Substitutions in a minibinder against TrbK

The target is the entry exclusion lipoprotein TrbK from Streptomyces: MKRLHLPAVVAVALATTFLTGCSAPSPAEAGEEYGSTIKHGDAQVKCIVQSLKEYEDERDTDAFVEACKERAER

Starting binder: LEERIERLESELSPELIEVAEVIILRAARLRRLAKELIRAVAKRSEKGEIFIEYLSLYGEDNEDVRYIIREVIA

Every structure and outcome here is predicted, and none is measured.

With R26Y, is binding to the target tightened or loosened?

Prediction: Loosened, by the look of it. Binder Arg26 hydrogen-bonds to the backbone of target Leu52 and Tyr55 and forms a salt bridge with Glu56. Tyrosine may suit this acidic spot poorly, though the mutant cannot be reliably placed. The starting binder remains the baseline, the best design so far.

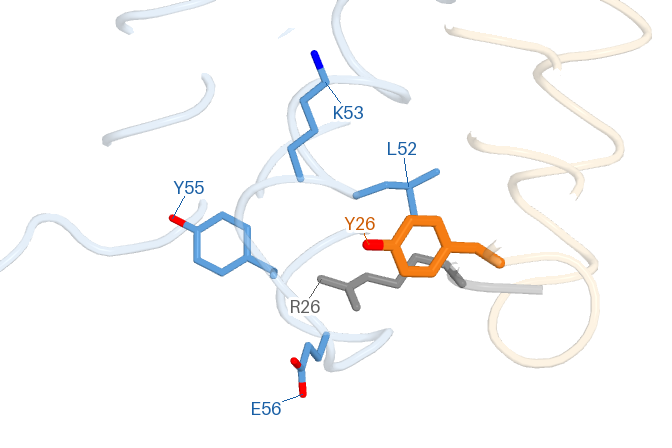
R26Y, with the old side chain gray, the new one orange, and target Leu52, Lys53, Tyr55 and Glu56 blue. In every panel, a dashed line is a polar contact in that particular model; the discussion ignores those that don't recur across predictions.

Does binding get worse or better with E36W/L37V/V41F?

Prediction: Much worse, most likely. In the baseline, binder Leu37 rests against target Val45, Ile48 and Val49, binder Val41 meets target Val45, and binder Glu36 only grazes the surface. Reshaping this helix face probably spoils a hydrophobic fit, but the mutant's placement is uncertain and no single substitution can be blamed.

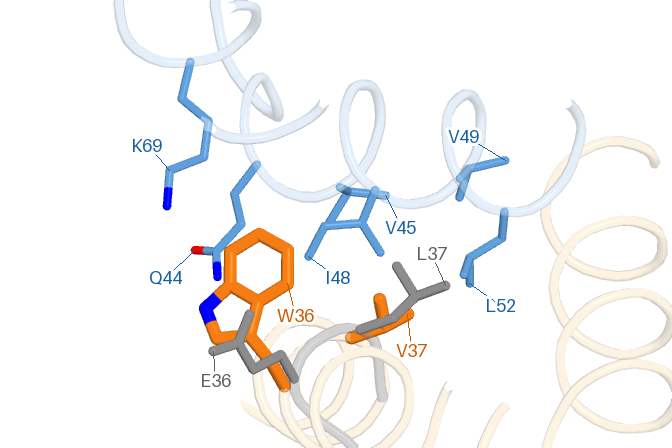
L37V and E36W overlaid on the baseline pose, near target Gln44, Val45, Ile48 and Val49.

Is E15D/R32E/R44S worth making?

Prediction: Not for binding; little change is expected. The binder loses salt bridges from Arg32 to target Glu58 and Asp62 and from Arg44 to target Asp42, plus Glu15's faint contact. New contacts from binder Glu36 to target Gln44 and Ile48 may compensate.

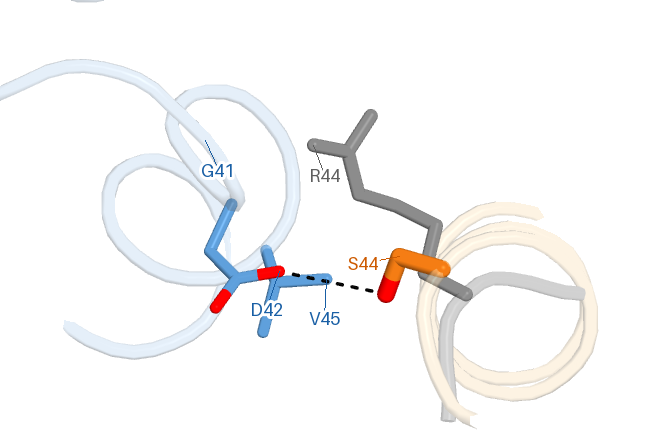
R44S beside target Gly41, Asp42 and Val45.

Does E18Q tighten or loosen binding?

Prediction: Seemingly neither. Binder Gln18 still lies against target Lys53 but lacks glutamate's salt bridge, suggesting that this charge pair adds little.

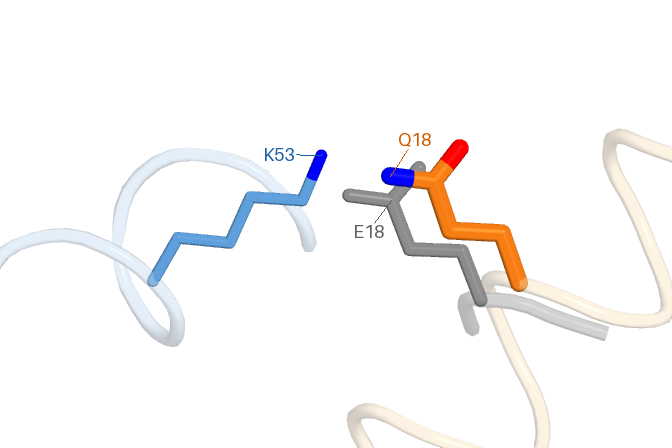
E18Q beside target Lys53.

Is binding worse or better with R29A/R44T?

Prediction: Most likely neither. Binder position 29 only brushes target Glu56 with either side chain. Binder Thr44 gives up the salt bridge to target Asp42, which again looks dispensable.

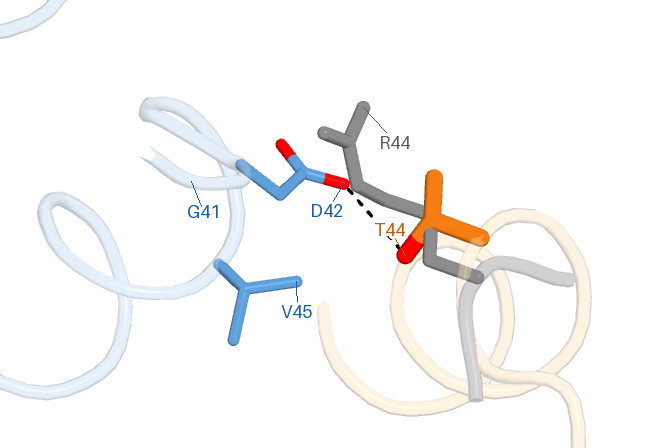
R44T near target Gly41, Asp42 and Val45.

Is L33M worth a try?

Prediction: Not for binding, which should stay about the same. Binder Leu33 contacts target Leu52 and Thr61, whereas methionine reaches Ile48, Thr61 and Val65. The flexible side chain appears to trade one nonpolar contact for others of similar value.

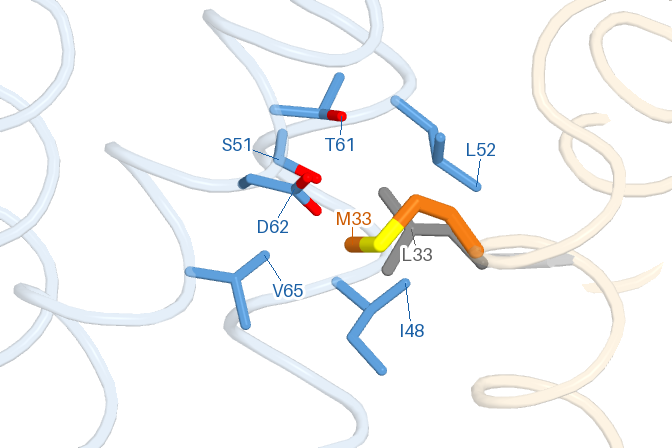
L33M among target Ile48, Leu52, Thr61 and Val65.

With R26N/L33H, is binding tightened or loosened?

Prediction: Seemingly neither. Binder Asn26 still touches target Leu52 but loses arginine's hydrogen bonds and salt bridge, and binder Val22 parts from target Lys53. Binder His33 adds hydrogen bonds to target Thr61 and Asp62, possibly offsetting those losses. The baseline is still the starting binder.

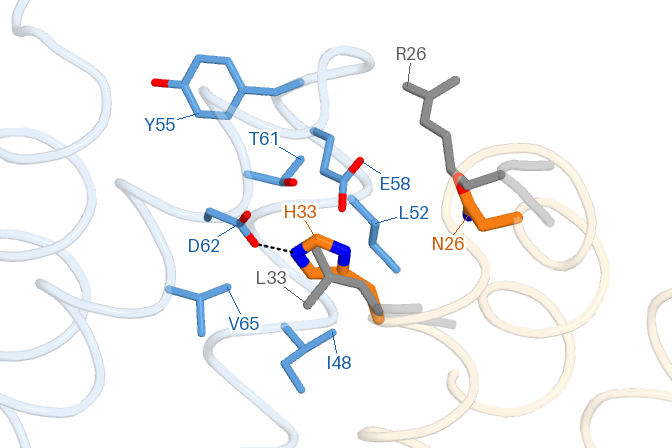
L33H and R26N with target Ile48, Leu52, Tyr55, Thr61 and Asp62.

Does the V19A mutant bind worse or better?

Prediction: Better, most likely. Binder Ala19 gives up most of valine's contact with target Val49, but binder Glu18 and Val22 now meet that residue, and binder Glu15 reaches target Val45. The smaller side chain may let helix 2 settle closer. This mutant becomes the baseline.

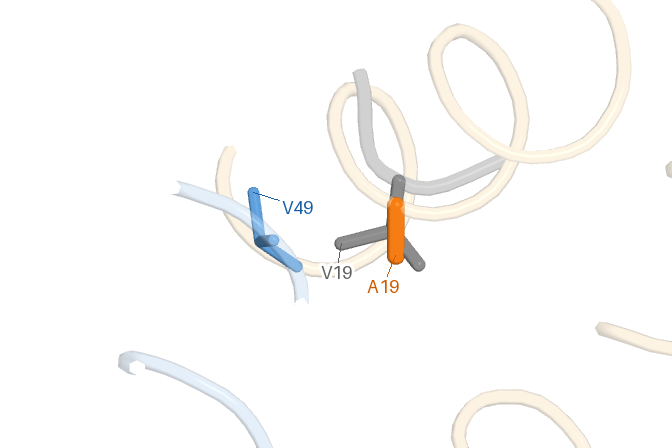
V19A opposite target Val49.

Would E15D/R44S/I73L be worthwhile?

Prediction: Not for binding; no real change is expected. The binder's shorter Asp15 loses contact with target Val45 and the salt bridge to Lys46. Binder Ser44 replaces a salt bridge to target Asp42 with a hydrogen bond, while position 73 stays off the interface.

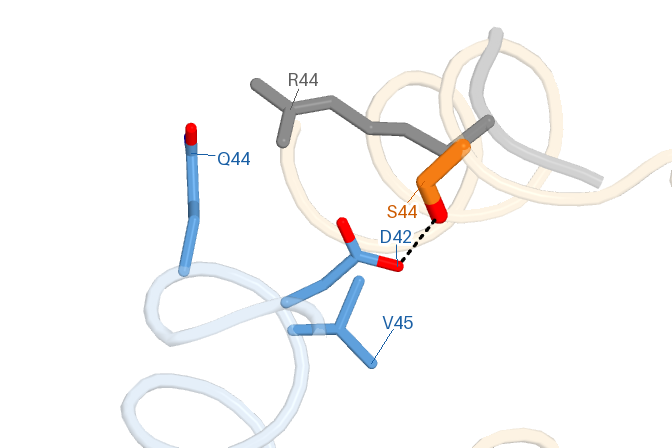
R44S with target Asp42, Gln44 and Val45.

Does R26P/L37F tighten or loosen binding?

Prediction: Greatly loosened, by the look of it, with no dependable bound arrangement. Proline cannot reproduce binder Arg26's polar contacts and may distort helix 2, while binder Phe37 may crowd target Val45, Ile48 and Val49. Either could be responsible.

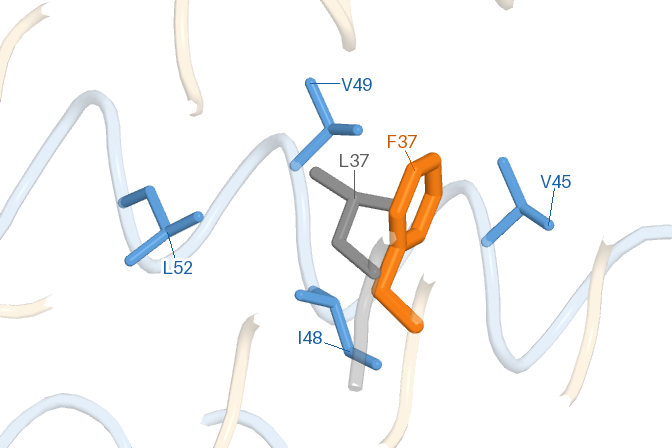
L37F facing target Val45, Ile48, Val49 and Leu52.

Does binding get worse or better with L1Q?

Prediction: Better, most likely. Neither leucine nor glutamine at the binder's N-terminus keeps in touch with the target, so the contacts do not explain the gain. L1Q joins the baseline.

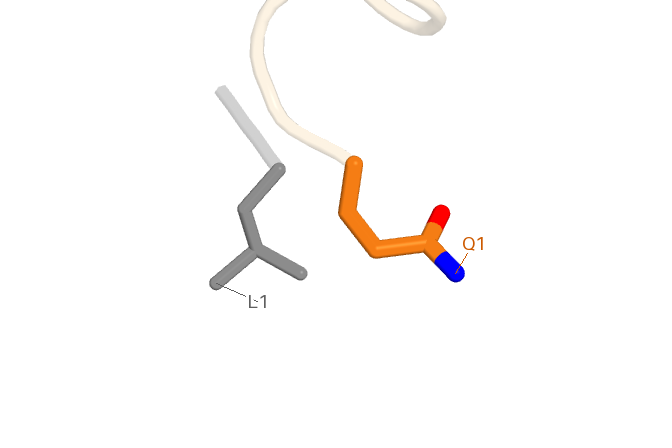
L1Q, with no target residue close enough to draw.

What about A42L/R44S: is it worth making?

Prediction: Probably, yes; a gain in binding is expected. Binder position 42 makes no lasting target contact before or after, and Ser44 loses the salt bridge to target Asp42, only skimming it and Val45. The contacts leave the gain unexplained, and both substitutions are carried forward.

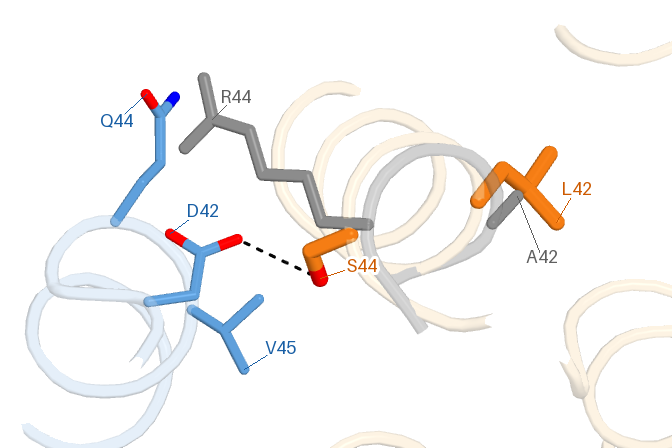
R44S and A42L, with target Asp42, Gln44 and Val45.

With K43R/Y67E/I73L, is binding tightened or loosened?

Prediction: Tightened, by the look of it. Binder Arg43 forms a hydrogen bond to target Gln44 that lysine lacks, while binder positions 67 and 73 remain outside the interface. The new bond may help, but its effect is not isolated. All three enter the baseline.

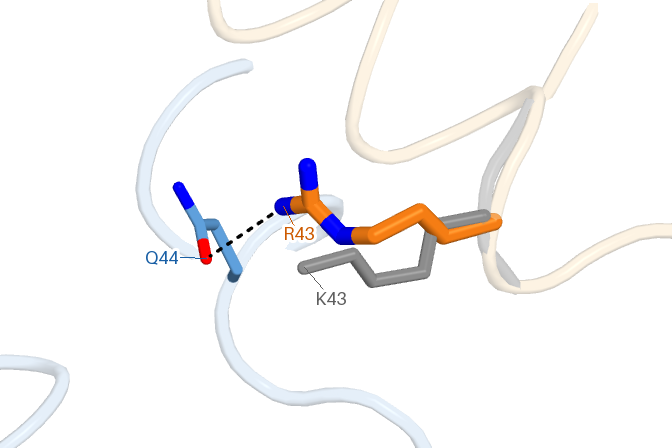
K43R beside target Gln44.

Is binding worse or better with E18L/A19Y/S44N?

Prediction: Much worse, most likely. Binder Leu18 loses the salt bridge to target Lys53, and binder Asn44 only grazes target Asp42. Binder Tyr19 lies against target Val45 and Val49, where its bulk may wedge the helices apart. Consistent with that, binder Glu15 loses target Val45 and Lys46, and binder Ala40 loses target Gln44, although binder Leu30 gains target Thr61.

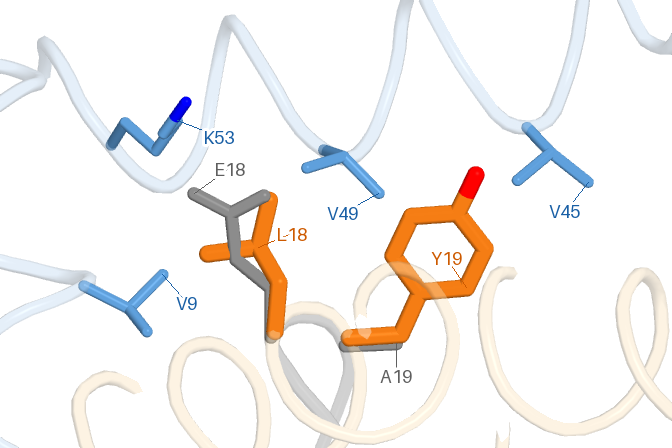
E18L and A19Y near target Val45, Val49 and Lys53, with the baseline binder overlaid on the mutant's pose.

Is L37I worth making?

Prediction: Probably not; binding is expected to fall sharply. Binder Ile37 keeps contact with target Ile48 and Val49 but loses Val45. Isoleucine matches leucine in size but branches nearer the backbone, so this patch seems sensitive to shape as well as hydrophobicity.

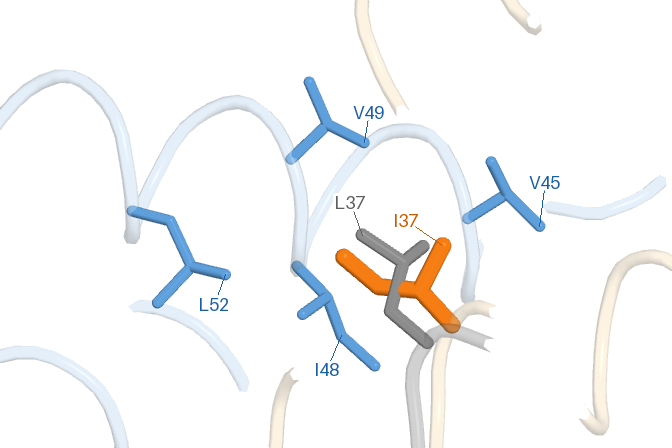
L37I facing target Val45, Ile48, Val49 and Leu52.

Does R26A/L33Y/L37K tighten or loosen binding?

Prediction: Greatly loosened, it appears, and no trustworthy complex emerges. Alanine removes binder Arg26's polar group, binder Tyr33 adds bulk where leucine meets target Ile48, Leu52 and Thr61, and binder Lys37 would bring a charge to a hydrophobic patch. Any of these could contribute, and the baseline stands.

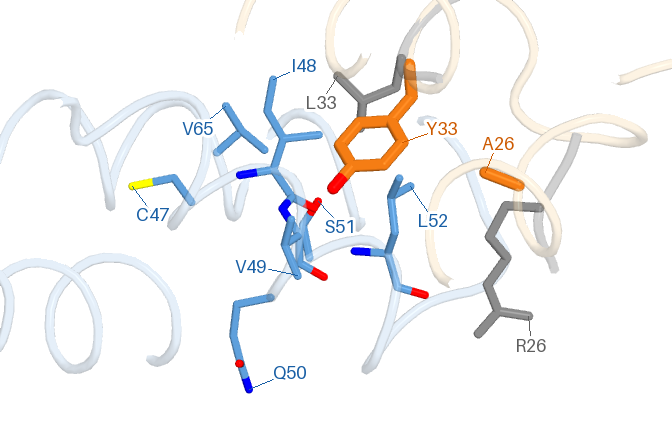
L33Y and R26A overlaid on the baseline pose, near target Ile48, Val49, Leu52 and Val65.

The best design overall carries L1Q/V19A/A42L/K43R/R44S/Y67E/I73L and is predicted to bind far better than the start, through a confidently modelled interface. Its sequence is: QEERIERLESELSPELIEAAEVIILRAARLRRLAKELIRAVLRSSEKGEIFIEYLSLYGEDNEDVREIIREVLA

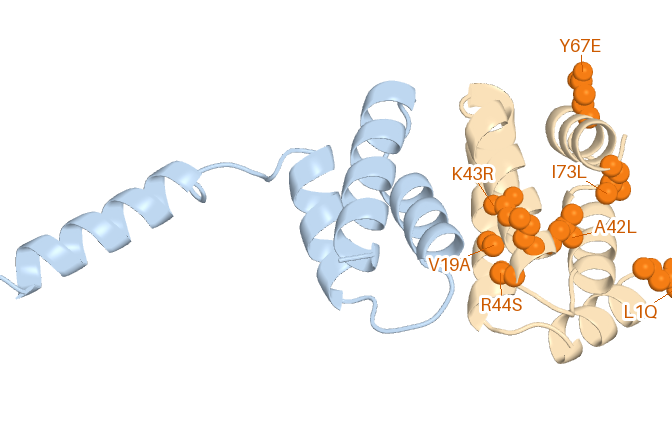
The whole final complex, with the target pale blue, the binder pale orange and side chains that differ from the start as orange spheres.

Against TrbK, the predictions favor close hydrophobic coverage of target Val45, Ile48, Val49 and Leu52, supplied by binder Val22, Leu30, Leu33, Leu37 and Val41. Leucine looks especially important at position 37, since every mutant replacing it fares far worse, even with isoleucine as the only change. Position 19 does best with a small alanine, while position 33 also accepts methionine.

Around that core, the predictions favor binder Arg26 against the target backbone and Glu56, although asparagine is tolerated together with His33. The best design also has binder Arg43 reaching target Gln44 and Ser44 beside target Asp42. Salt bridges from binder positions 15, 18, 32 and 44 appear negotiable. The changes to avoid are replacing Leu37, putting tyrosine at 26 and, judging only from combined substitutions, putting proline at 26 or a bulky ring at 19.